# Substitutions in a minibinder against TsaE

The target was the tRNA threonylcarbamoyladenosine biosynthesis protein TsaE from Actinomycetota.

Target sequence: MIVVEAPTPGDTRRIGRALAGLVQPGDIILLSGSLGAGKTVLAAGIGEGIGVAEPLTSPSFVLARHYRDGFMPLLHADVYRIGSAGEFEDLDLIEAARDGVLLIEWGDVVAGRLPDTCLSVEIEGGGDGTRTIRLRPSEPWSGRPLEPAMREAARGARG

Starting minibinder: QEEEEEEEKKKEKLKRRIILLLRGFDSPIGDEILDNLTYEQLEEFEKKVLENGEESFDLLKEIYPDKEEVEELKEEMKEYPKKLGEEFQ

Predicted starting complex, target first:
Amino acid sequence: MIVVEAPTPGDTRRIGRALAGLVQPGDIILLSGSLGAGKTVLAAGIGEGIGVAEPLTSPSFVLARHYRDGFMPLLHADVYRIGSAGEFEDLDLIEAARDGVLLIEWGDVVAGRLPDTCLSVEIEGGGDGTRTIRLRPSEPWSGRPLEPAMREAARGARG
Amino acid sequence: QEEEEEEEKKKEKLKRRIILLLRGFDSPIGDEILDNLTYEQLEEFEKKVLENGEESFDLLKEIYPDKEEVEELKEEMKEYPKKLGEEFQ
């Protein structure tokens, strides 16, 4: 498990950009944390790092949105309002996102229906505006320089 | 008969994915619209929904005869998450 701190939303966004440098087609990234913790800010950083022109925003009345203008496709989903695990399976998002990265906000809610190859990212507010970001990589990530990249991004490295 | 049942199942699965992607679309008006689209039109609509949910209604107005029904549904969908979320929270 990797733990870094992001004192500002800009730091959270920079961590997202650093993650984008390590993603590969077929990756699934689960974002969890309370409302307002910074999940969408992190998602926006990932989108920016992939080169998506539009800022990623929470897909409010559309559960998922596919972005194809970066260096790989990105499917961004917010499953907060999904009614059951069966509904999640019926969406077939993993198949829809095979050629790129699947990014799921509120992903802990459906984690039991996902392969154990995901990257889990938890964002927690510290009460002083700082965010604590906890990354739990799975086997596909073990050969990637995830910890050095996260540490560098958290120190405010220019990227 | 088996072939017709399999094709209908594929169409029903696709309609269900669209309804899940667009939660407010699950209504009598939305159901009628989806029932009147061909499988190919449904595939095009789903792809457009994923690309840009707002623009997907422009496509829907191109392919569905009753433009006012499409616009009415679009307006209802903008309010759908608020109504359900506030009532259940």

Nothing here was measured: the structures and the effects on binding are all computational predictions.

## Round 1: F88→V

Binder F88, in the C-terminal loop, had no consistent contact with the target. The valine variant scored above the starting sequence and became the working design. Valine made no lasting contact either, so the interface offered no explanation for the gain.

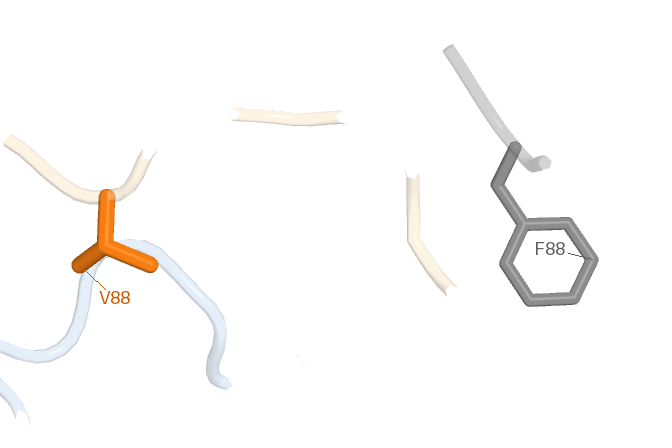
F88→V with the old binder overlaid on the new pose, old side chain gray and new orange; target residues, otherwise blue, are too distant to appear. Only one of the repeated predictions is pictured each time, with dashes for its possible hydrogen bonds; the text goes by what most predictions agree on, which may be fewer bonds.

## Round 2: K11→R + E86→Y

Neither binder K11 in helix 1 nor E86 in the terminal loop engaged the target. The pair was predicted to diminish binding and was dropped. R11 stayed clear, while Y86 grazed target D78, Y80 and R81. The binder shifted, gaining a salt bridge from its R23 to target E87 but losing its F57 contact with target F61. That lost aromatic packing may have outweighed the new charge pair.

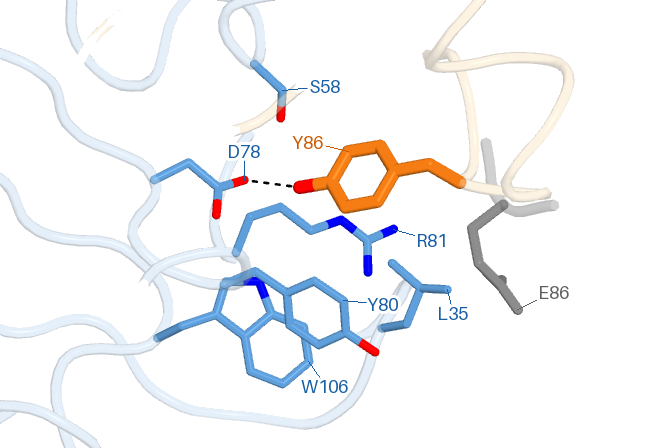
E86→Y near target D78, Y80 and R81, with the old binder overlaid on the new pose.

## Round 3: R17→W + L50→M

Binder R17, in helix 1, rested against target D90 and L91. Binder L50, in helix 3, lay against target A64 and formed a backbone hydrogen bond with target H66. This variant scored far below the working design, with no reliable placement on the target. Tryptophan removed a positive charge beside an aspartate and methionine replaced a branched side chain with a more flexible one; either could have been responsible.

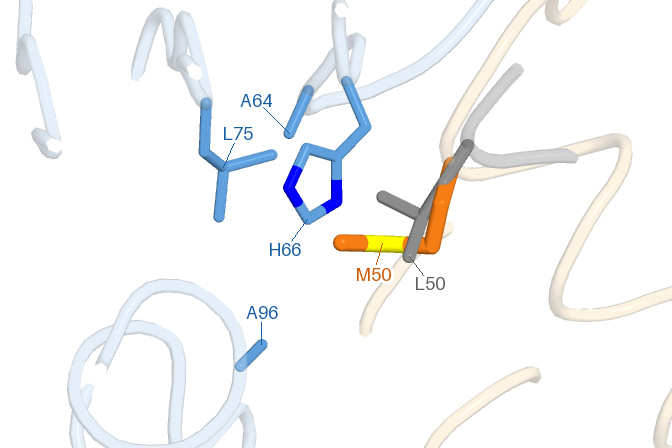
L50→M beside target A64, H66 and L75.

## Round 4: M77→H

Binder M77, in helix 5, leaned on target F61. Histidine was predicted to diminish binding sharply, and the complex could no longer be modelled with confidence. In this background, the phenyl ring may have depended on methionine's pliable, nonpolar surface, though no trustworthy contacts were available to check that.

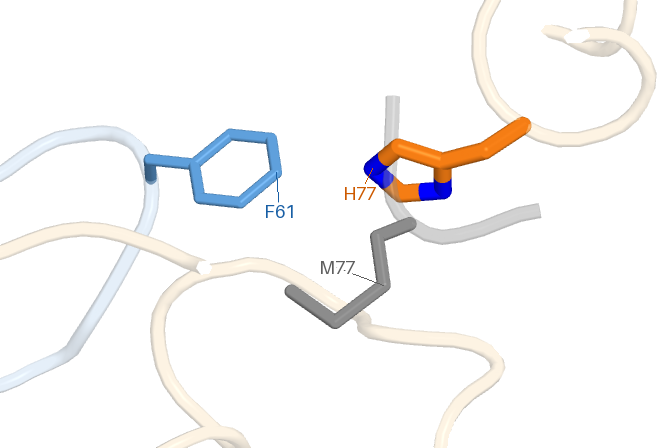
M77→H near target F61, with the variant overlaid on the earlier design's pose.

## Round 5: E86→Y

Binder E86, still without a regular partner, was now changed alone. The result scored below the working design. Tyrosine settled against target S58 and the binder moved again, suggesting that here the ring found a contact only at the expense of the existing fit.

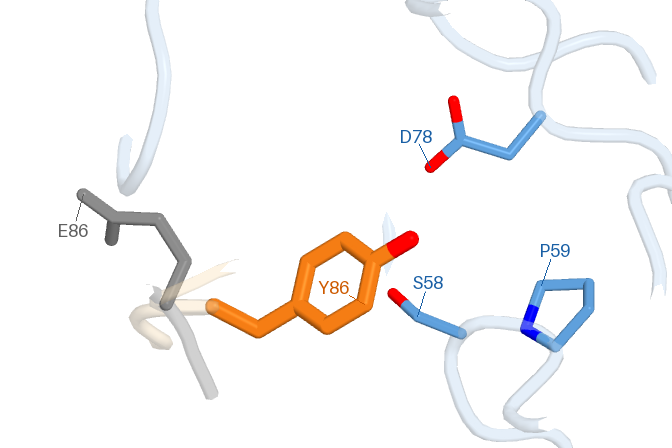
E86→Y near target S58, P59 and D78, with the old binder overlaid on the new pose.

## Round 6: E87→K

Binder E87, in the terminal loop, just brushed target R81. Reversing its charge left predicted binding essentially unchanged, and the glutamate was retained. K87 had no persistent contact, while binder R23 came to rest on target L63. The faint contact between opposite charges had apparently contributed little.

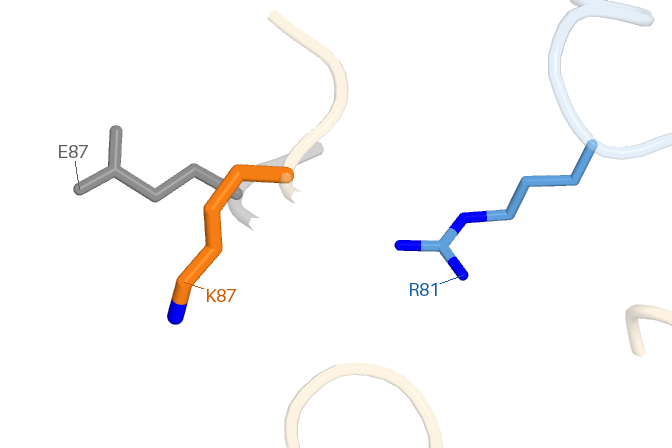
E87→K near target R81.

## Round 7: G53→T

Binder G53, in helix 4, lay at the fringe of target F61 and V62. With threonine there, the design scored below the working one. T53 pressed against F61, but the binder shifted and its E54 lost contact with that ring. The branched side chain probably took up room that glycine had left free.

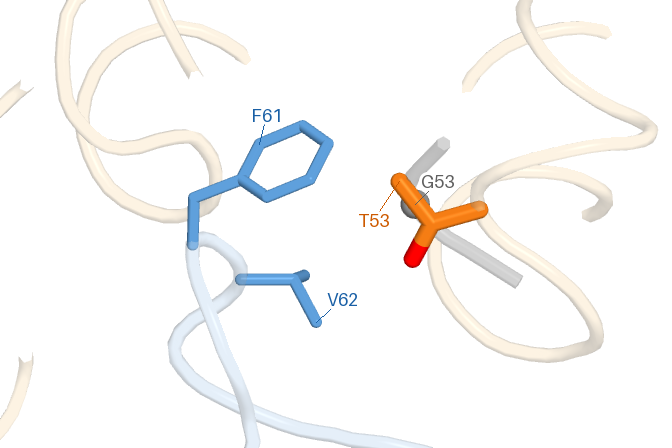
G53→T beside target F61 and V62.

## Round 8: F57→L + E86→H

Binder F57, in helix 4, sat against target F61, whereas binder E86 had no settled contact. Together the substitutions were predicted to diminish binding. In the altered pose, L57 no longer engaged the target and H86 only skimmed target T40 and S58. Losing the contact between two aromatic rings was a plausible cause, although the histidine may have shared the blame.

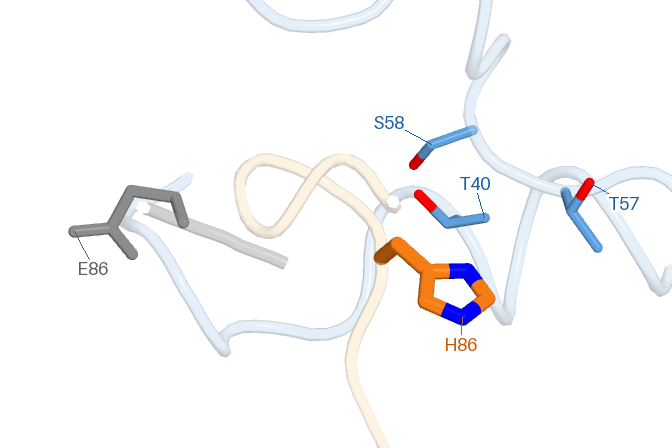
E86→H near target T40, T57 and S58, with the old binder overlaid on the new pose.

## Round 9: E87→Y

Binder E87, with its slight touch on target R81, was next replaced by an aromatic residue. The variant scored far below the working design and yielded no credible binding arrangement. Since lysine had been tolerated, the ring's shape seemed a likelier problem than the missing negative charge, but the contacts could not settle it.

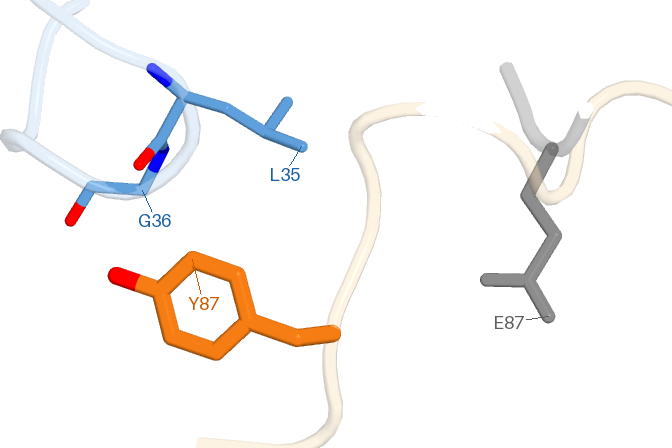
E87→Y near target L35 and G36, with the variant overlaid on the earlier design's pose.

## Round 10: L22→M

Binder L22, at the end of helix 1, made only glancing contact with target V62. Methionine scored about level with the working design and was not adopted. It grazed both target F61 and V62, and binder K74 picked up contact with F61. One aliphatic side chain had replaced another, seemingly without seating any more firmly.

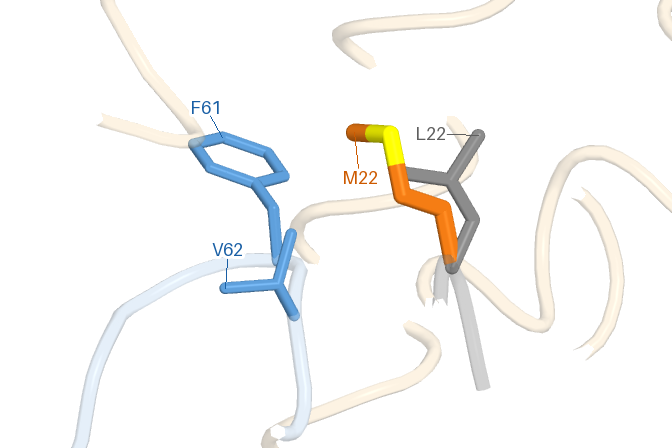
L22→M beside target F61 and V62.

## Round 11: L50→V + F57→W + L84→F

All three binder residues were in the interface: L50 at target A64 and H66, F57 against target F61, and L84, in helix 5, along target R81. The combination was predicted to diminish binding severely, leaving the binder's position uncertain. Every replacement was hydrophobic, but one side chain shrank and two grew, so a mismatch in shape was plausible. No single substitution could be blamed.

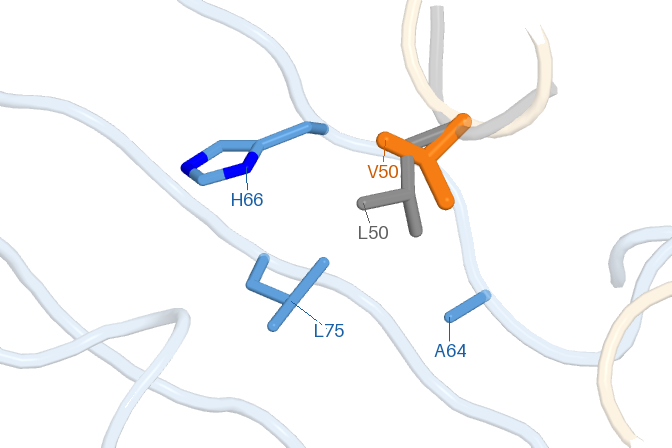
L50→V beside target A64, H66 and L75.

## Round 12: L50→E + E86→Q

Binder L50 covered target A64 beside its backbone bond to target H66, while binder E86 remained unengaged. This pair scored far below the working design, and no dependable complex emerged. Putting a carboxylate against a small nonpolar residue would be costly, which made E50 the likelier culprit, though it was not tested alone.

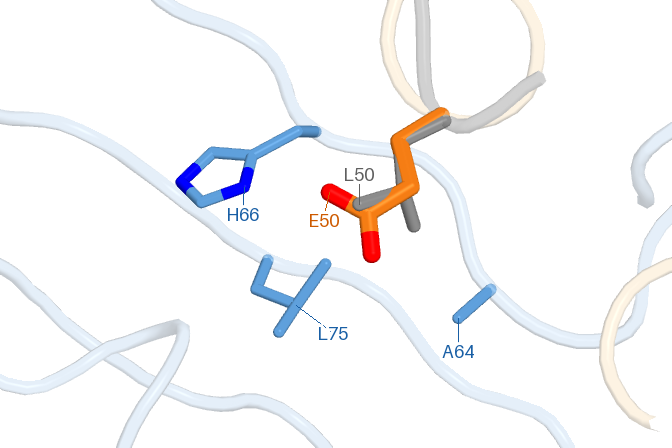
L50→E beside target A64, H66 and L75.

## Round 13: E54→K + E87→R

Binder E54, in helix 4, lay along target F61, and binder E87 lightly touched target R81. The two charge reversals were predicted to diminish binding greatly. K54 only brushed target F61 and V62, and R87 brought its positive charge close to target R81. As the binder shifted, its L21 met target V62 and its R23 paired with target E87, but its F57 left F61. Repulsion and looser packing around F61 probably both mattered.

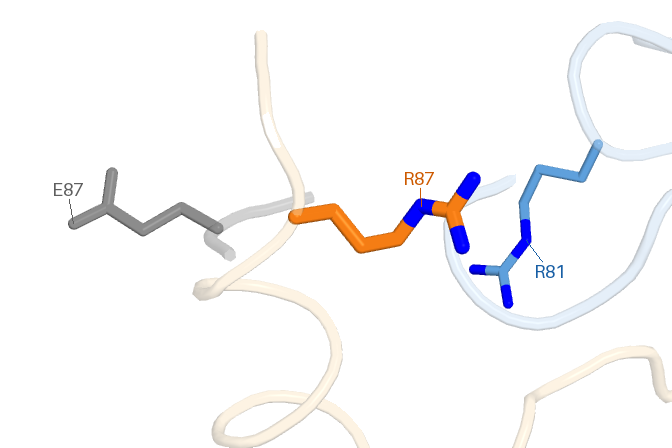
E87→R near target R81, with the old binder overlaid on the new pose.

## Round 14: L22→F + F25→Y + P81→L

Binder L22 grazed target V62. Neither binder F25, in the loop after helix 1, nor P81, in helix 5, had a lasting contact. The triple variant scored above the working design and replaced it.

F22 nestled against target F61 and V62, L81 also reached F61, and Y25 lightly touched target E87 and D90. Binder R23 gained a hydrogen bond to the backbone of target P59 and contact with target L63, while binder R16 lost its packing against target D90. Fuller hydrophobic cover of F61 and V62 was a likely reason, and removing a proline may have steadied helix 5. The individual contributions could not be separated.

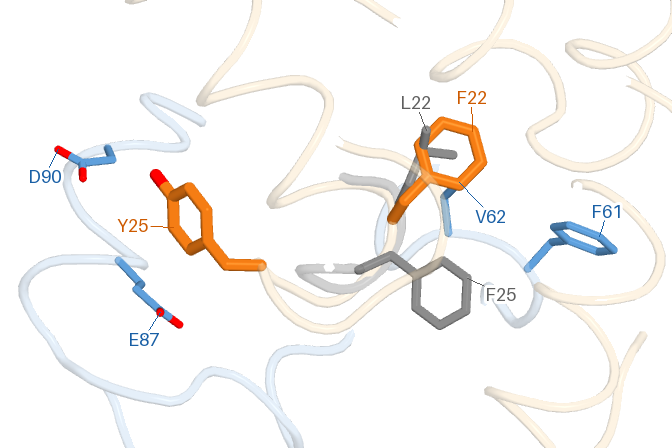
L22→F and F25→Y with target F61, V62, E87 and D90.

## Round 15: M77→H + E86→Y

In the updated working design, binder M77 still rested on target F61 and binder E86 still lacked a partner. The pair was predicted to boost binding, and both substitutions were carried forward. H77 kept the contact with F61 and added a hydrogen bond to its backbone, which methionine's side chain could not readily supply. Y86 lay against target S60 and R81.

Each substitution had been predicted to diminish binding alone in the earlier background. Perhaps the round 14 residues held the F61 loop where both could reach it, or perhaps the two depended on each other.

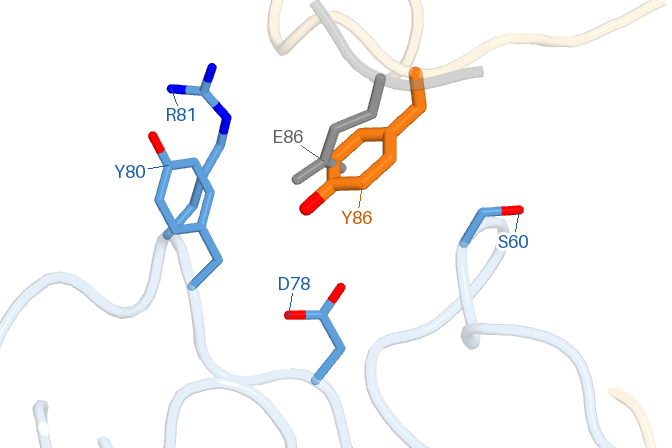
E86→Y with target S60, D78, Y80 and R81.

## Round 16: E2→S + E75→K + K78→I

Binder E2 in helix 1 and E75 in helix 5 did not engage the target, while K78, also in helix 5, lay against target F61. The variant scored roughly even with the working design, which stayed in place. S2 and K75 remained out of contact, and I78 took over the packing on F61. Lysine's hydrocarbon stem had probably been doing that job adequately.

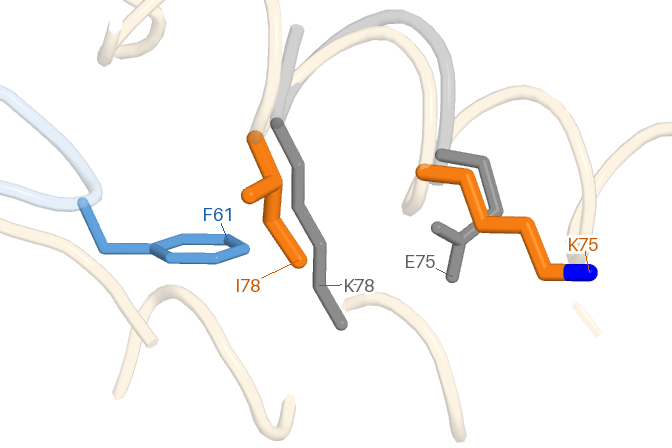
K78→I and E75→K, shown with target F61.

## Round 17: N36→E + E43→K + N52→L

Binder N36 in helix 2 and E43 in helix 3 had no regular contacts, and the loop residue N52 just reached target R65. These substitutions were predicted to diminish binding and were discarded. E36 and K43 stayed clear, and L52 was as marginal as the asparagine. Binder R17 gained a hydrogen bond to the backbone of target L91 and binder L50 reached target L75, but binder Y86 lost target R81. That loss may have mattered, though its link to the substitutions was unclear.

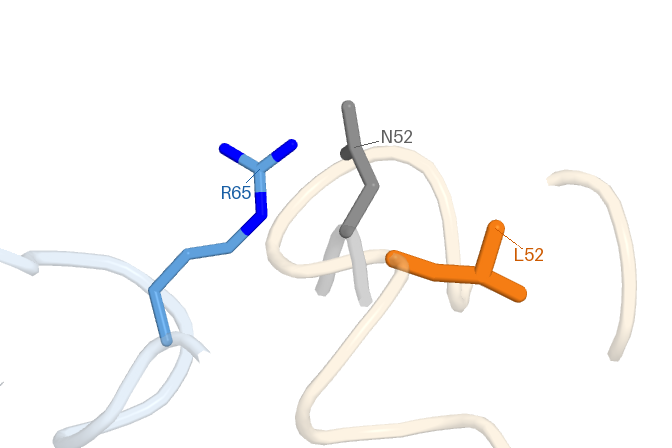
N52→L near target R65.

## The resulting design

The best design came from round 15 and carried L22→F + F25→Y + M77→H + P81→L + E86→Y + F88→V. It scored far above the starting sequence, with a confidently predicted interface.

Final sequence: QEEEEEEEKKKEKLKRRIILLFRGYDSPIGDEILDNLTYEQLEEFEKKVLENGEESFDLLKEIYPDKEEVEELKEEHKEYLKKLGYEVQ

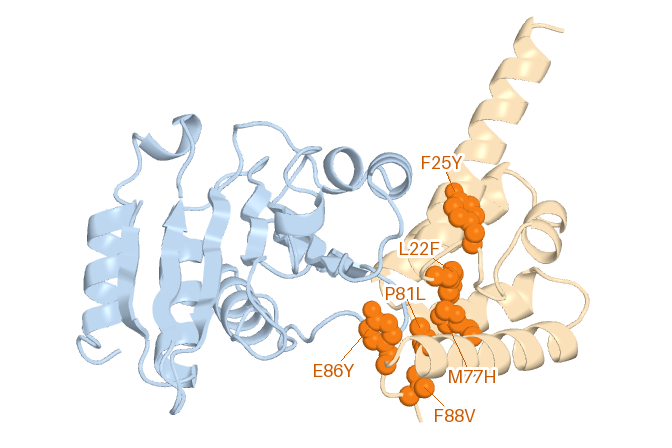
The final complex, with the target pale blue, the binder pale orange and side chains that differ from the start as orange spheres.

## What the predictions favored against TsaE

The predictions favored close packing around target F61 and V62. Binder E54, F57, H77, K78 and L81 surrounded F61, while F22 and V49 covered V62. Aromatic rings, leucine and the stems of long charged residues all served here, with glycine leaving room at binder position 53.

Backbone hydrogen bonds ran along the same stretch of target, from binder R23 to P59 and S60, H77 to F61, L21 to L63, E51 to R65 and L50 to H66. Leucine was the safest choice at binder position 50, since every variant replacing it scored far below the working design, although each also carried other substitutions.

On one flank, binder R17, L20 and L21 offered nonpolar surface to target L91, with L20 also reaching target E87 and D90, and Y25 resting on target E87. On the other, binder L84 and Y86 lay against target R81.

The predictions argued against substitutions that displaced binder F57 or E54 from target F61, and against tyrosine at binder position 87. Arginine there, close to target R81, was also suspect. Histidine at 77 and tyrosine at 86 were favored only as a pair in the design that already carried F22, Y25 and L81, so substitutions rejected earlier could be worth revisiting once their surroundings had changed.